# Designing a nanobody against an ASCH domain-containing protein

Target sequence: MKVLNLIIKQKYFDAILAGRKVQEFREVRPTTIKKLLQLDADGFEVEDEHGNAQPIKYDAIQFYVGYNKDRDSALVEVLGAHCEVFVDADGNPITYEYGKDKGGNPLEWWAEQVVYDLGKVLSHNIRDKSKTI

Starting nanobody: QVQLVESGGGLVQAGGSLRLSCAASRSDDPFDYMGWYRQAPGKQRELVADITIDGITFYADSVKGRFTIARDNAKNTAYLQMNSLKPEDTAVYYCNAGDISAGNPGLWGQGTQVTVSS

Predicted starting complex, target first:
């Protein structure tokens, strides 16, 4: 089972456990792209025949609320994933520049996110807050 | 709803410094990320710097070593310290902030002009 480990805010964690939040979203940035999208040997997005970026396939997400060792956590099934591009008011992809190609030209990045469809909560560990000062 | 307000822009000579601020209005909950983009006339918007709620920072190569991003989570405010400014840094600087899990592009400020004269 391939598991993606993610830090999440308590309010979104609670919504997932309550079944109110059935999708998780992770923005693709230069610092996150390697764990979210399939990349070729040159570091570019692997695309399907329609030009869509392909998420790395995960079977579940392990959510943690913060970094404390007694933090709330939950393992949640992933039913599927796809990549979405953010658009402006006119429907055009939102873009920004980061990095340069071999010719020294700026590389264009599309503002995009991976959308994970969440399934069952497979396990959880909810810490007793009454012991925290 | 919540708005982002940039301040601290202006005119400065090359080699000078400016400090930008981006304050969230009336938010009890600090954003997962806050960051800065810039856009010069006739050019595409460029990612400048980003900082997570945990203090993990990211910088564009063009500003690394000269710019420092910081945040005050209690005030839900981000700061961009810009040192050793160059004419090439002239742009409108936009604050961007949001939650990683929210599924939207986050909030954008109205922008603040930075002009670096030679």
């Amino acid at each position: 089972m391939k598991v993606l480990n993610l830090i999440i805010k308590q309010k979104y964690f609670d919504a997932i456990l309550a079944g109110r939040k059935v999708q998780e979203f992770r923005e693709v940035r230069p610092t996150t792209i390697k764990k979210l999208l399939q990349l070729d040997a040159d570091g570019f997005e692997v695309e399907d025949e329609h030009g869509n970026a392909q998420p790395i396939k995960y079977d579940a997400i392990q959510f943690y609320v913060g970094y404390n060792k007694d933090r709330d956590s939950a393992l949640v099934e992933v039913l599927g994933a796809h990549c979405e591009v953010f658009v402006d008011a006119d429907g055009n992809p939102i873009t920004y520049e980061y990095g340069k190609d071999k010719g020294g030209n700026p590389l264009e990045w599309w503002a995009e996110q991976v959308v994970y469809d969440l399934g069952k909560v497979l396990s959880h560990n909810i810490r007793d807050k009454s012991k925290t000062i | 709803q919540v708005q982002l307000v940039e301040s601290g822009g202006g005119l400065v000579q090359a080699g000078g410094s400016l400090r930008l601020s981006c304050a969230a209005s009336r938010s009890d909950d600090p954003f997962d990320y806050m960051g800065w983009y810039r856009q010069a006339p006739g050019k595409q918007r460029e990612l400048v710097a980003d900082i997570t709620i945990d203090g993990i920072t990211f910088y564009a190569d063009s500003v690394k070593g000269r710019f420092t991003i910081a945040r005050d989570n209690a005030k839900n405010t981000a700061y961009l310290q810009m040192n050793s400014l160059k004419p090439e840094d002239t742009a409108v600087y936009y604050c961007n902030a949001g939650d990683i899990s929210a599924g939207n592009p986050g909030l954008w400020g109205q922008g603040t002009q930075v002009t670096v004269s030679s």

Numbering is sequential along each chain, not an antibody scheme. All structures and binding outcomes here were computed, and none was measured.

The starting binder's CDR loops faced target Lys9, Lys11, Tyr12 and the stretch from Lys21 to Thr31, while its framework lay along the target strand containing Tyr96. Each candidate was built from and compared with the baseline, the best design so far. All changes were in the binder.

## Candidate 1: I100L and S101M

In CDR3, Ile100 packed against target Arg26. Ser101 rested on target Tyr12 and hydrogen-bonded to Glu24 and, through a backbone bond, Lys21. Predicted affinity fell sharply, and no reliable binding mode emerged. Methionine cannot replace a hydroxyl's hydrogen bond, though the paired changes left the cause open.

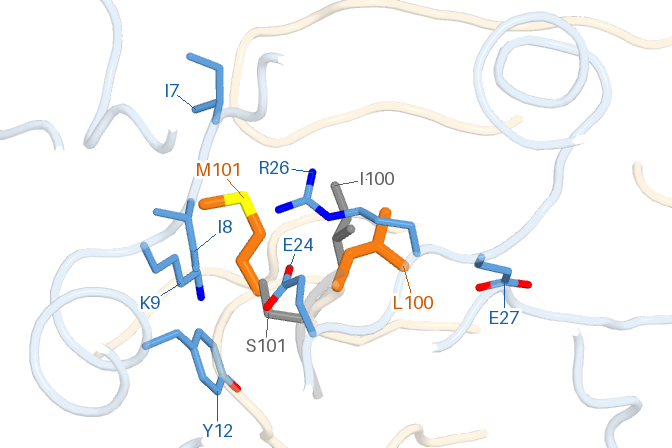
I100L and S101M overlaid on the baseline pose near target Tyr12, Glu24 and Arg26, with old side chains gray, new ones orange and target residues blue. Throughout, dashed lines are the polar contacts of just the one model drawn; only those that persist from model to model count as bonds in the text.

## Candidate 2: S101G

This change removed the serine side chain lying by target Tyr12 and Glu24. Predicted affinity was lower, and the binder's placement became uncertain. Losing the hydroxyl and loosening the loop may both have mattered.

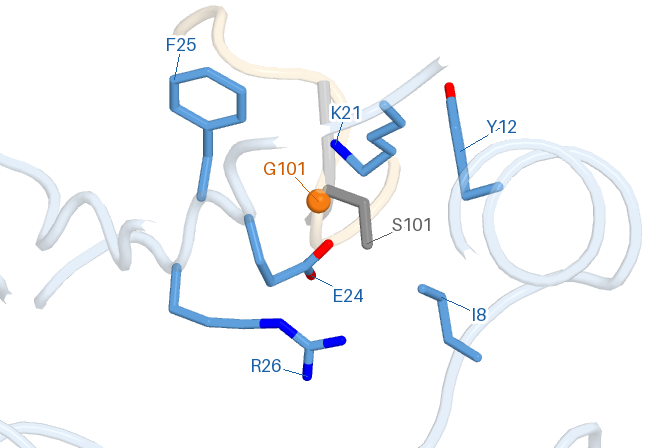
S101G near target Tyr12, Lys21 and Glu24.

## Candidate 3: S101D

Aspartate replaced the same serine, a hydrogen-bond partner of target Glu24. The change was predicted to be severely damaging and gave no dependable complex. A carboxylate would probably repel Glu24.

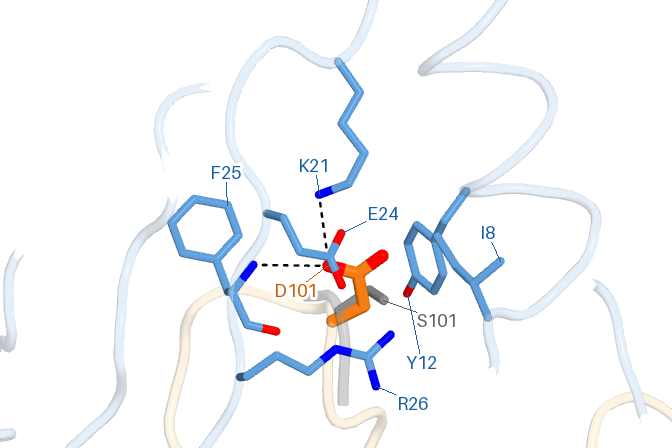
S101D near target Tyr12, Lys21 and Glu24.

## Candidate 4: S101K and P105L

Ser101, beside target Glu24, changed along with CDR3 Pro105, which packed against target Phe86. The pair underperformed badly in silico, leaving the pose unresolved. Lysine complements glutamate in charge but may have been too long here, and losing proline could have relaxed the loop.

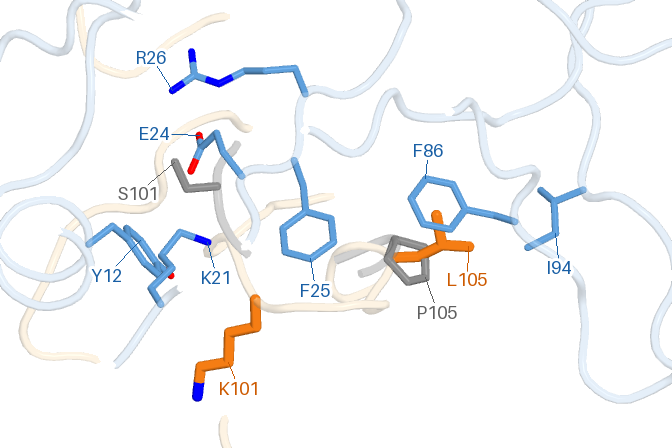
S101K and P105L overlaid on the baseline pose near target Tyr12, Glu24 and Phe86.

## Candidate 5: G103K and N104T

In CDR3, Gly103 made a backbone hydrogen bond to target Gln113, and Asn104 grazed Phe86 and Gln113. Predicted affinity fell. Lys103 packed against target Phe25 but lacked the Gln113 bond, and Thr104 held no lasting contact. Losing that bond may have outweighed a new salt bridge between binder Asp32 and target Lys9.

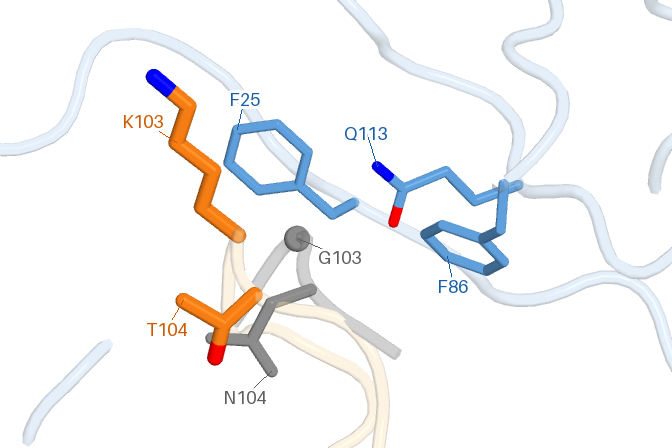
G103K and N104T near target Phe25, Phe86 and Gln113.

## Candidate 6: Y59L and S101P

Tyr59 in CDR2 only brushed target Tyr98, whereas Ser101 bonded to Lys21 and Glu24. These changes were expected to reduce affinity greatly, and no trustworthy pose was found. Proline lacks both a hydroxyl and a backbone NH, making it the likelier cause.

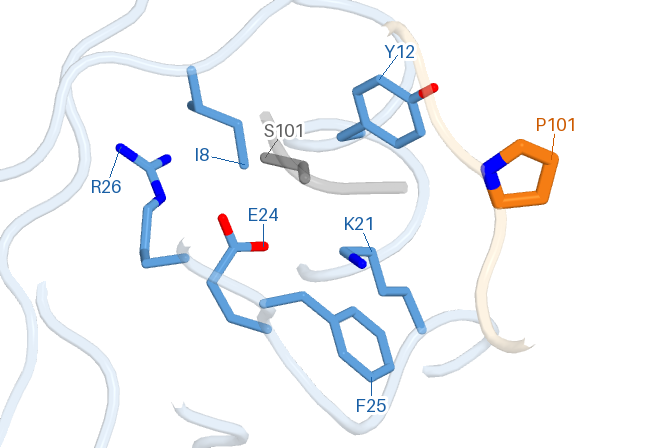
S101P overlaid on the baseline pose near target Tyr12, Lys21 and Glu24.

## Candidate 7: D29I and D99T

Asp29 in CDR1 and Asp99 in CDR3 each formed salt bridges with target Lys9 and Lys11. Asp99 also hydrogen-bonded to Tyr12. Predicted affinity was far lower, with no well-defined complex. Removing both acids probably left the lysines short of partners.

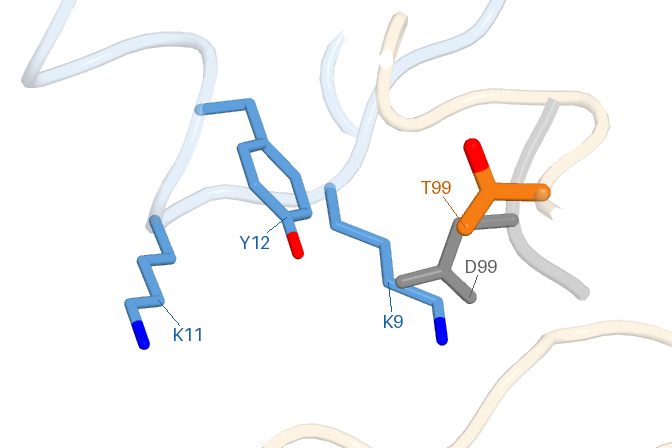
D99T near target Lys9, Lys11 and Tyr12.

## Candidate 8: S101D and A102D

Ser101 bonded to target Glu24, and its neighbour Ala102 lightly touched Tyr12 and Phe25. A steep fall in predicted affinity followed, and the binder could not be placed reliably. S101D alone had done the same, so Asp102's effect remained unknown.

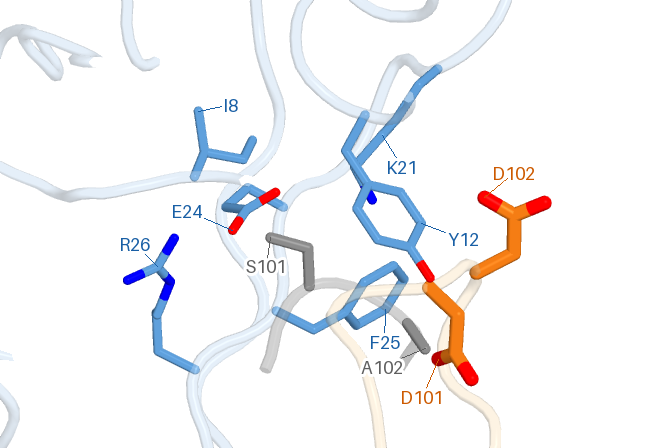
S101D and A102D overlaid on the baseline pose near target Tyr12, Glu24 and Phe25.

## Candidate 9: D28I and N104T

Asp28 in CDR1 had no persistent target contact, and Asn104 skimmed target Phe86 and Gln113. Predicted affinity rose, and this candidate became the baseline.

Ile28 made no stable contact either, and Thr104 only grazed the target. Elsewhere, binder Ile100 gained a backbone-to-backbone hydrogen bond with target Glu27, and binder Tyr33 packed against that glutamate. Binder Thr52 replaced Phe58 against target Thr31, while binder Asp29 lost both salt bridges. The benefit may have come indirectly from loop rearrangement, and neither change could be credited alone.

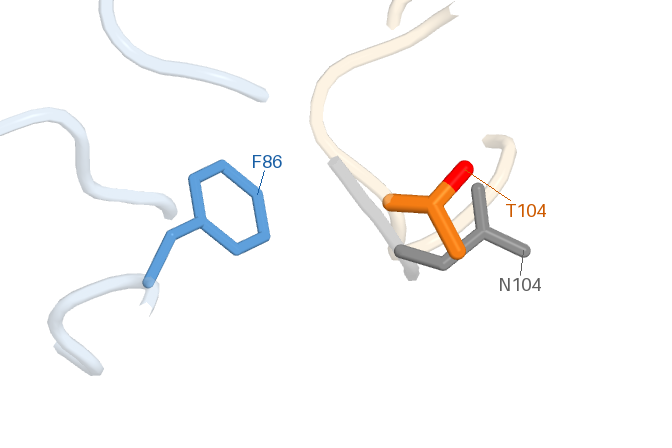
N104T near target Phe86.

## Candidate 10: Y33E

Tyr33 in CDR1 hydrogen-bonded to target Glu27 and packed against Glu27 and Arg29. Glutamate was predicted to be highly damaging, and no credible pose remained. Repulsion from Glu27 likely outweighed any attraction to Arg29.

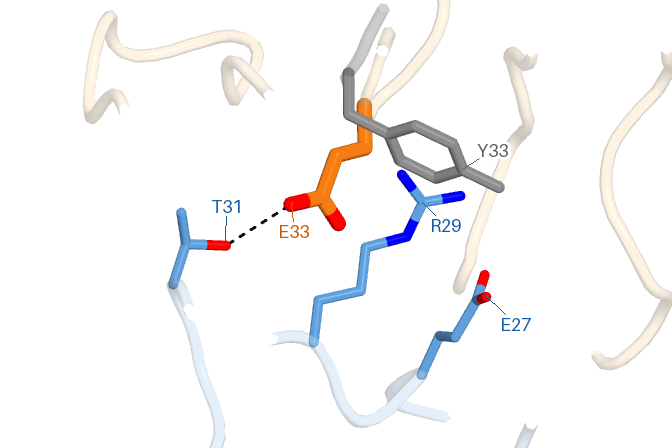
Y33E near target Glu27, Arg29 and Thr31.

## Candidate 11: S101T

In this baseline, Ser101 made only light contacts with target residues including Ile8, Tyr12 and Glu24. Threonine underperformed by a wide margin in silico and left the binding mode uncertain. Since it kept a hydroxyl, its extra methyl group may have crowded the site or strained the loop.

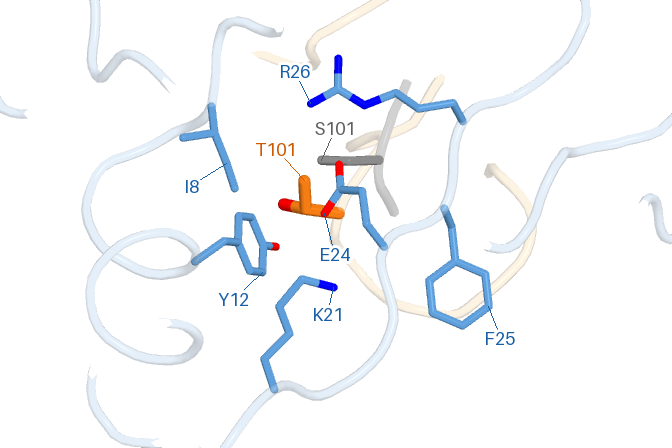
S101T near target Ile8, Tyr12 and Glu24.

## Candidate 12: Y33D

Aspartate replaced the tyrosine lying against target Glu27 and Arg29. Predicted affinity dropped steeply, without a convincing complex. As with glutamate, negative charge beside Glu27 was the probable problem.

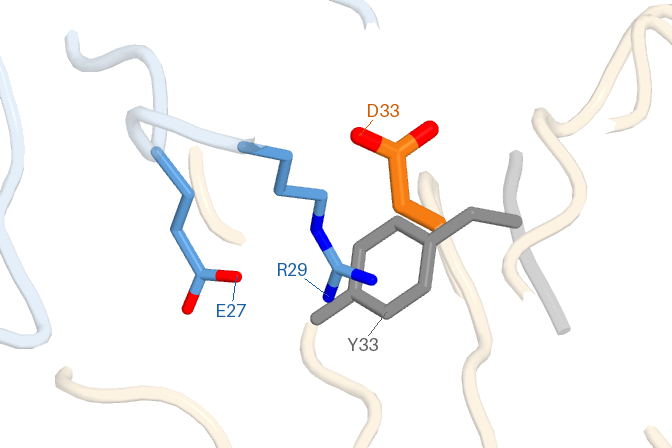
Y33D near target Glu27 and Arg29.

## Candidate 13: Y33K and I100L

Tyr33 contacted target Glu27 and Arg29, while Ile100 packed against Arg26 and Glu27 and bonded to the latter's backbone. Together, the changes were predicted to be advantageous, and both entered the baseline.

Lys33 formed a salt bridge with target Glu27, despite the nearby positive Arg29. Leu100 merely brushed target Phe25. The pose shifted: binder Asp32 gained a salt bridge with target Lys9, framework Tyr37 moved from target Tyr96 to Ile94, and framework Gln44 lost contacts with target Glu97 and Glu108. Charge pairing at position 33 would fit the results with both acids, although Y33K was never tested alone.

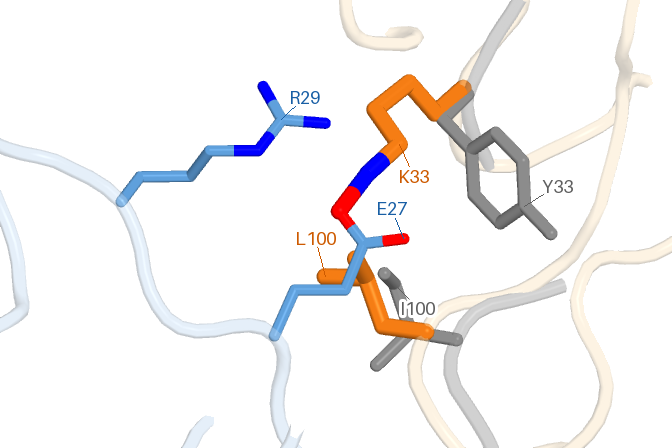
Y33K and I100L near target Glu27 and Arg29, with the earlier binder overlaid on the candidate's pose.

## Candidate 14: D99L and S101N

Asp99 paired with target Lys9 and Lys11 and bonded to Tyr12. Ser101 packed against target Ile8 and Tyr12 and bonded to Lys21 and Glu24. Predicted affinity was much lower, and the pose was undetermined. Either the lost charge or the bulkier amide could have been responsible.

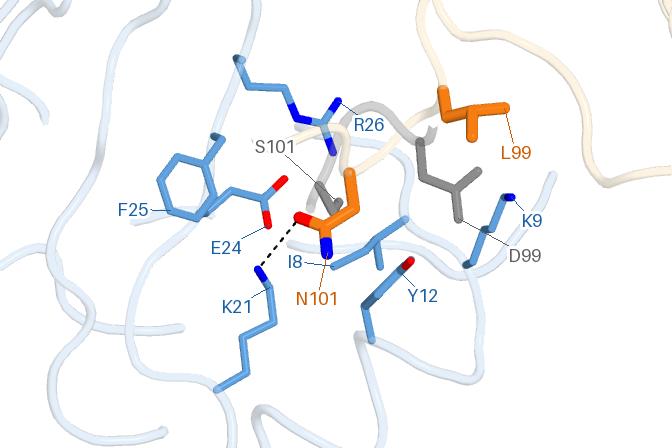
D99L and S101N near target Lys9, Tyr12 and Glu24.

## Candidate 15: L100Y

Leu100 had only marginal contact with target Phe25. Tyrosine was expected to enhance affinity and was carried forward. Tyr100 packed against target Glu27, while binder Thr104 gained packing with Phe86, a hydrogen bond to Glu27 and a backbone bond to Gln113. Binder Asp32 stopped packing against target Lys9 but kept its salt bridge. The larger ring probably helped seat CDR3.

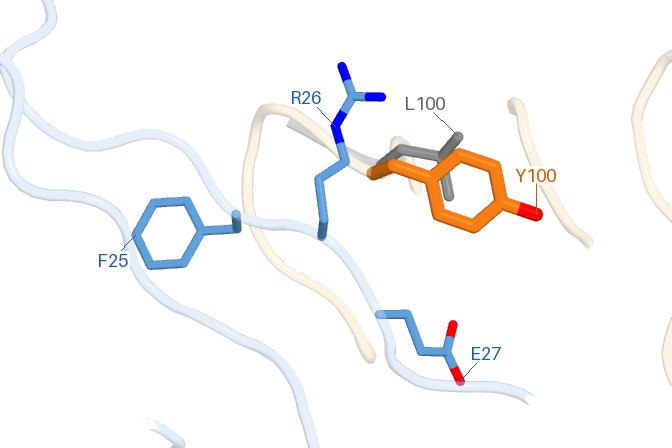
L100Y near target Phe25, Arg26 and Glu27.

## The resulting design

Candidate 15 was best overall, carrying D28I, Y33K, I100Y and N104T relative to the start. Its predicted affinity was far higher, and its interface was modelled with confidence.

Final sequence: QVQLVESGGGLVQAGGSLRLSCAASRSIDPFDKMGWYRQAPGKQRELVADITIDGITFYADSVKGRFTIARDNAKNTAYLQMNSLKPEDTAVYYCNAGDYSAGTPGLWGQGTQVTVSS

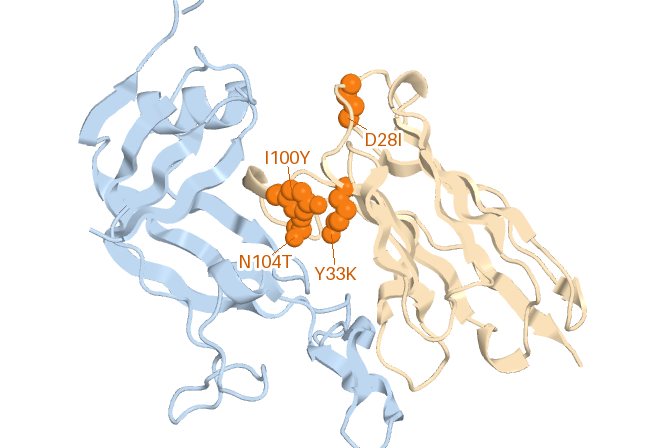
The final complex, with the target pale blue, the binder pale orange and side chains that differ from the start as orange spheres.

## What this target wants

The predictions favored acidic partners for target Lys9 and Lys11, supplied by binder Asp99 and, for Lys9, Asp32. Around target Glu27, they favored binder Lys33 for charge pairing, Tyr100 for packing and Thr104 for hydrogen bonding. Beside target Tyr12 and Glu24, they favored serine at binder position 101, where even glycine and threonine lowered predicted affinity.

Other modelled supports were binder Asp50 paired with target Arg29, Pro105 against target Phe86, and Tyr37, Arg45, Leu47, Phe58 and Trp108 along target Ile94 to Tyr98. None was changed in isolation.

The predictions argued most clearly against acids at binder position 33 and replacing Ser101. They also suggested keeping Asp99 and Gly103, though those were only changed in pairs.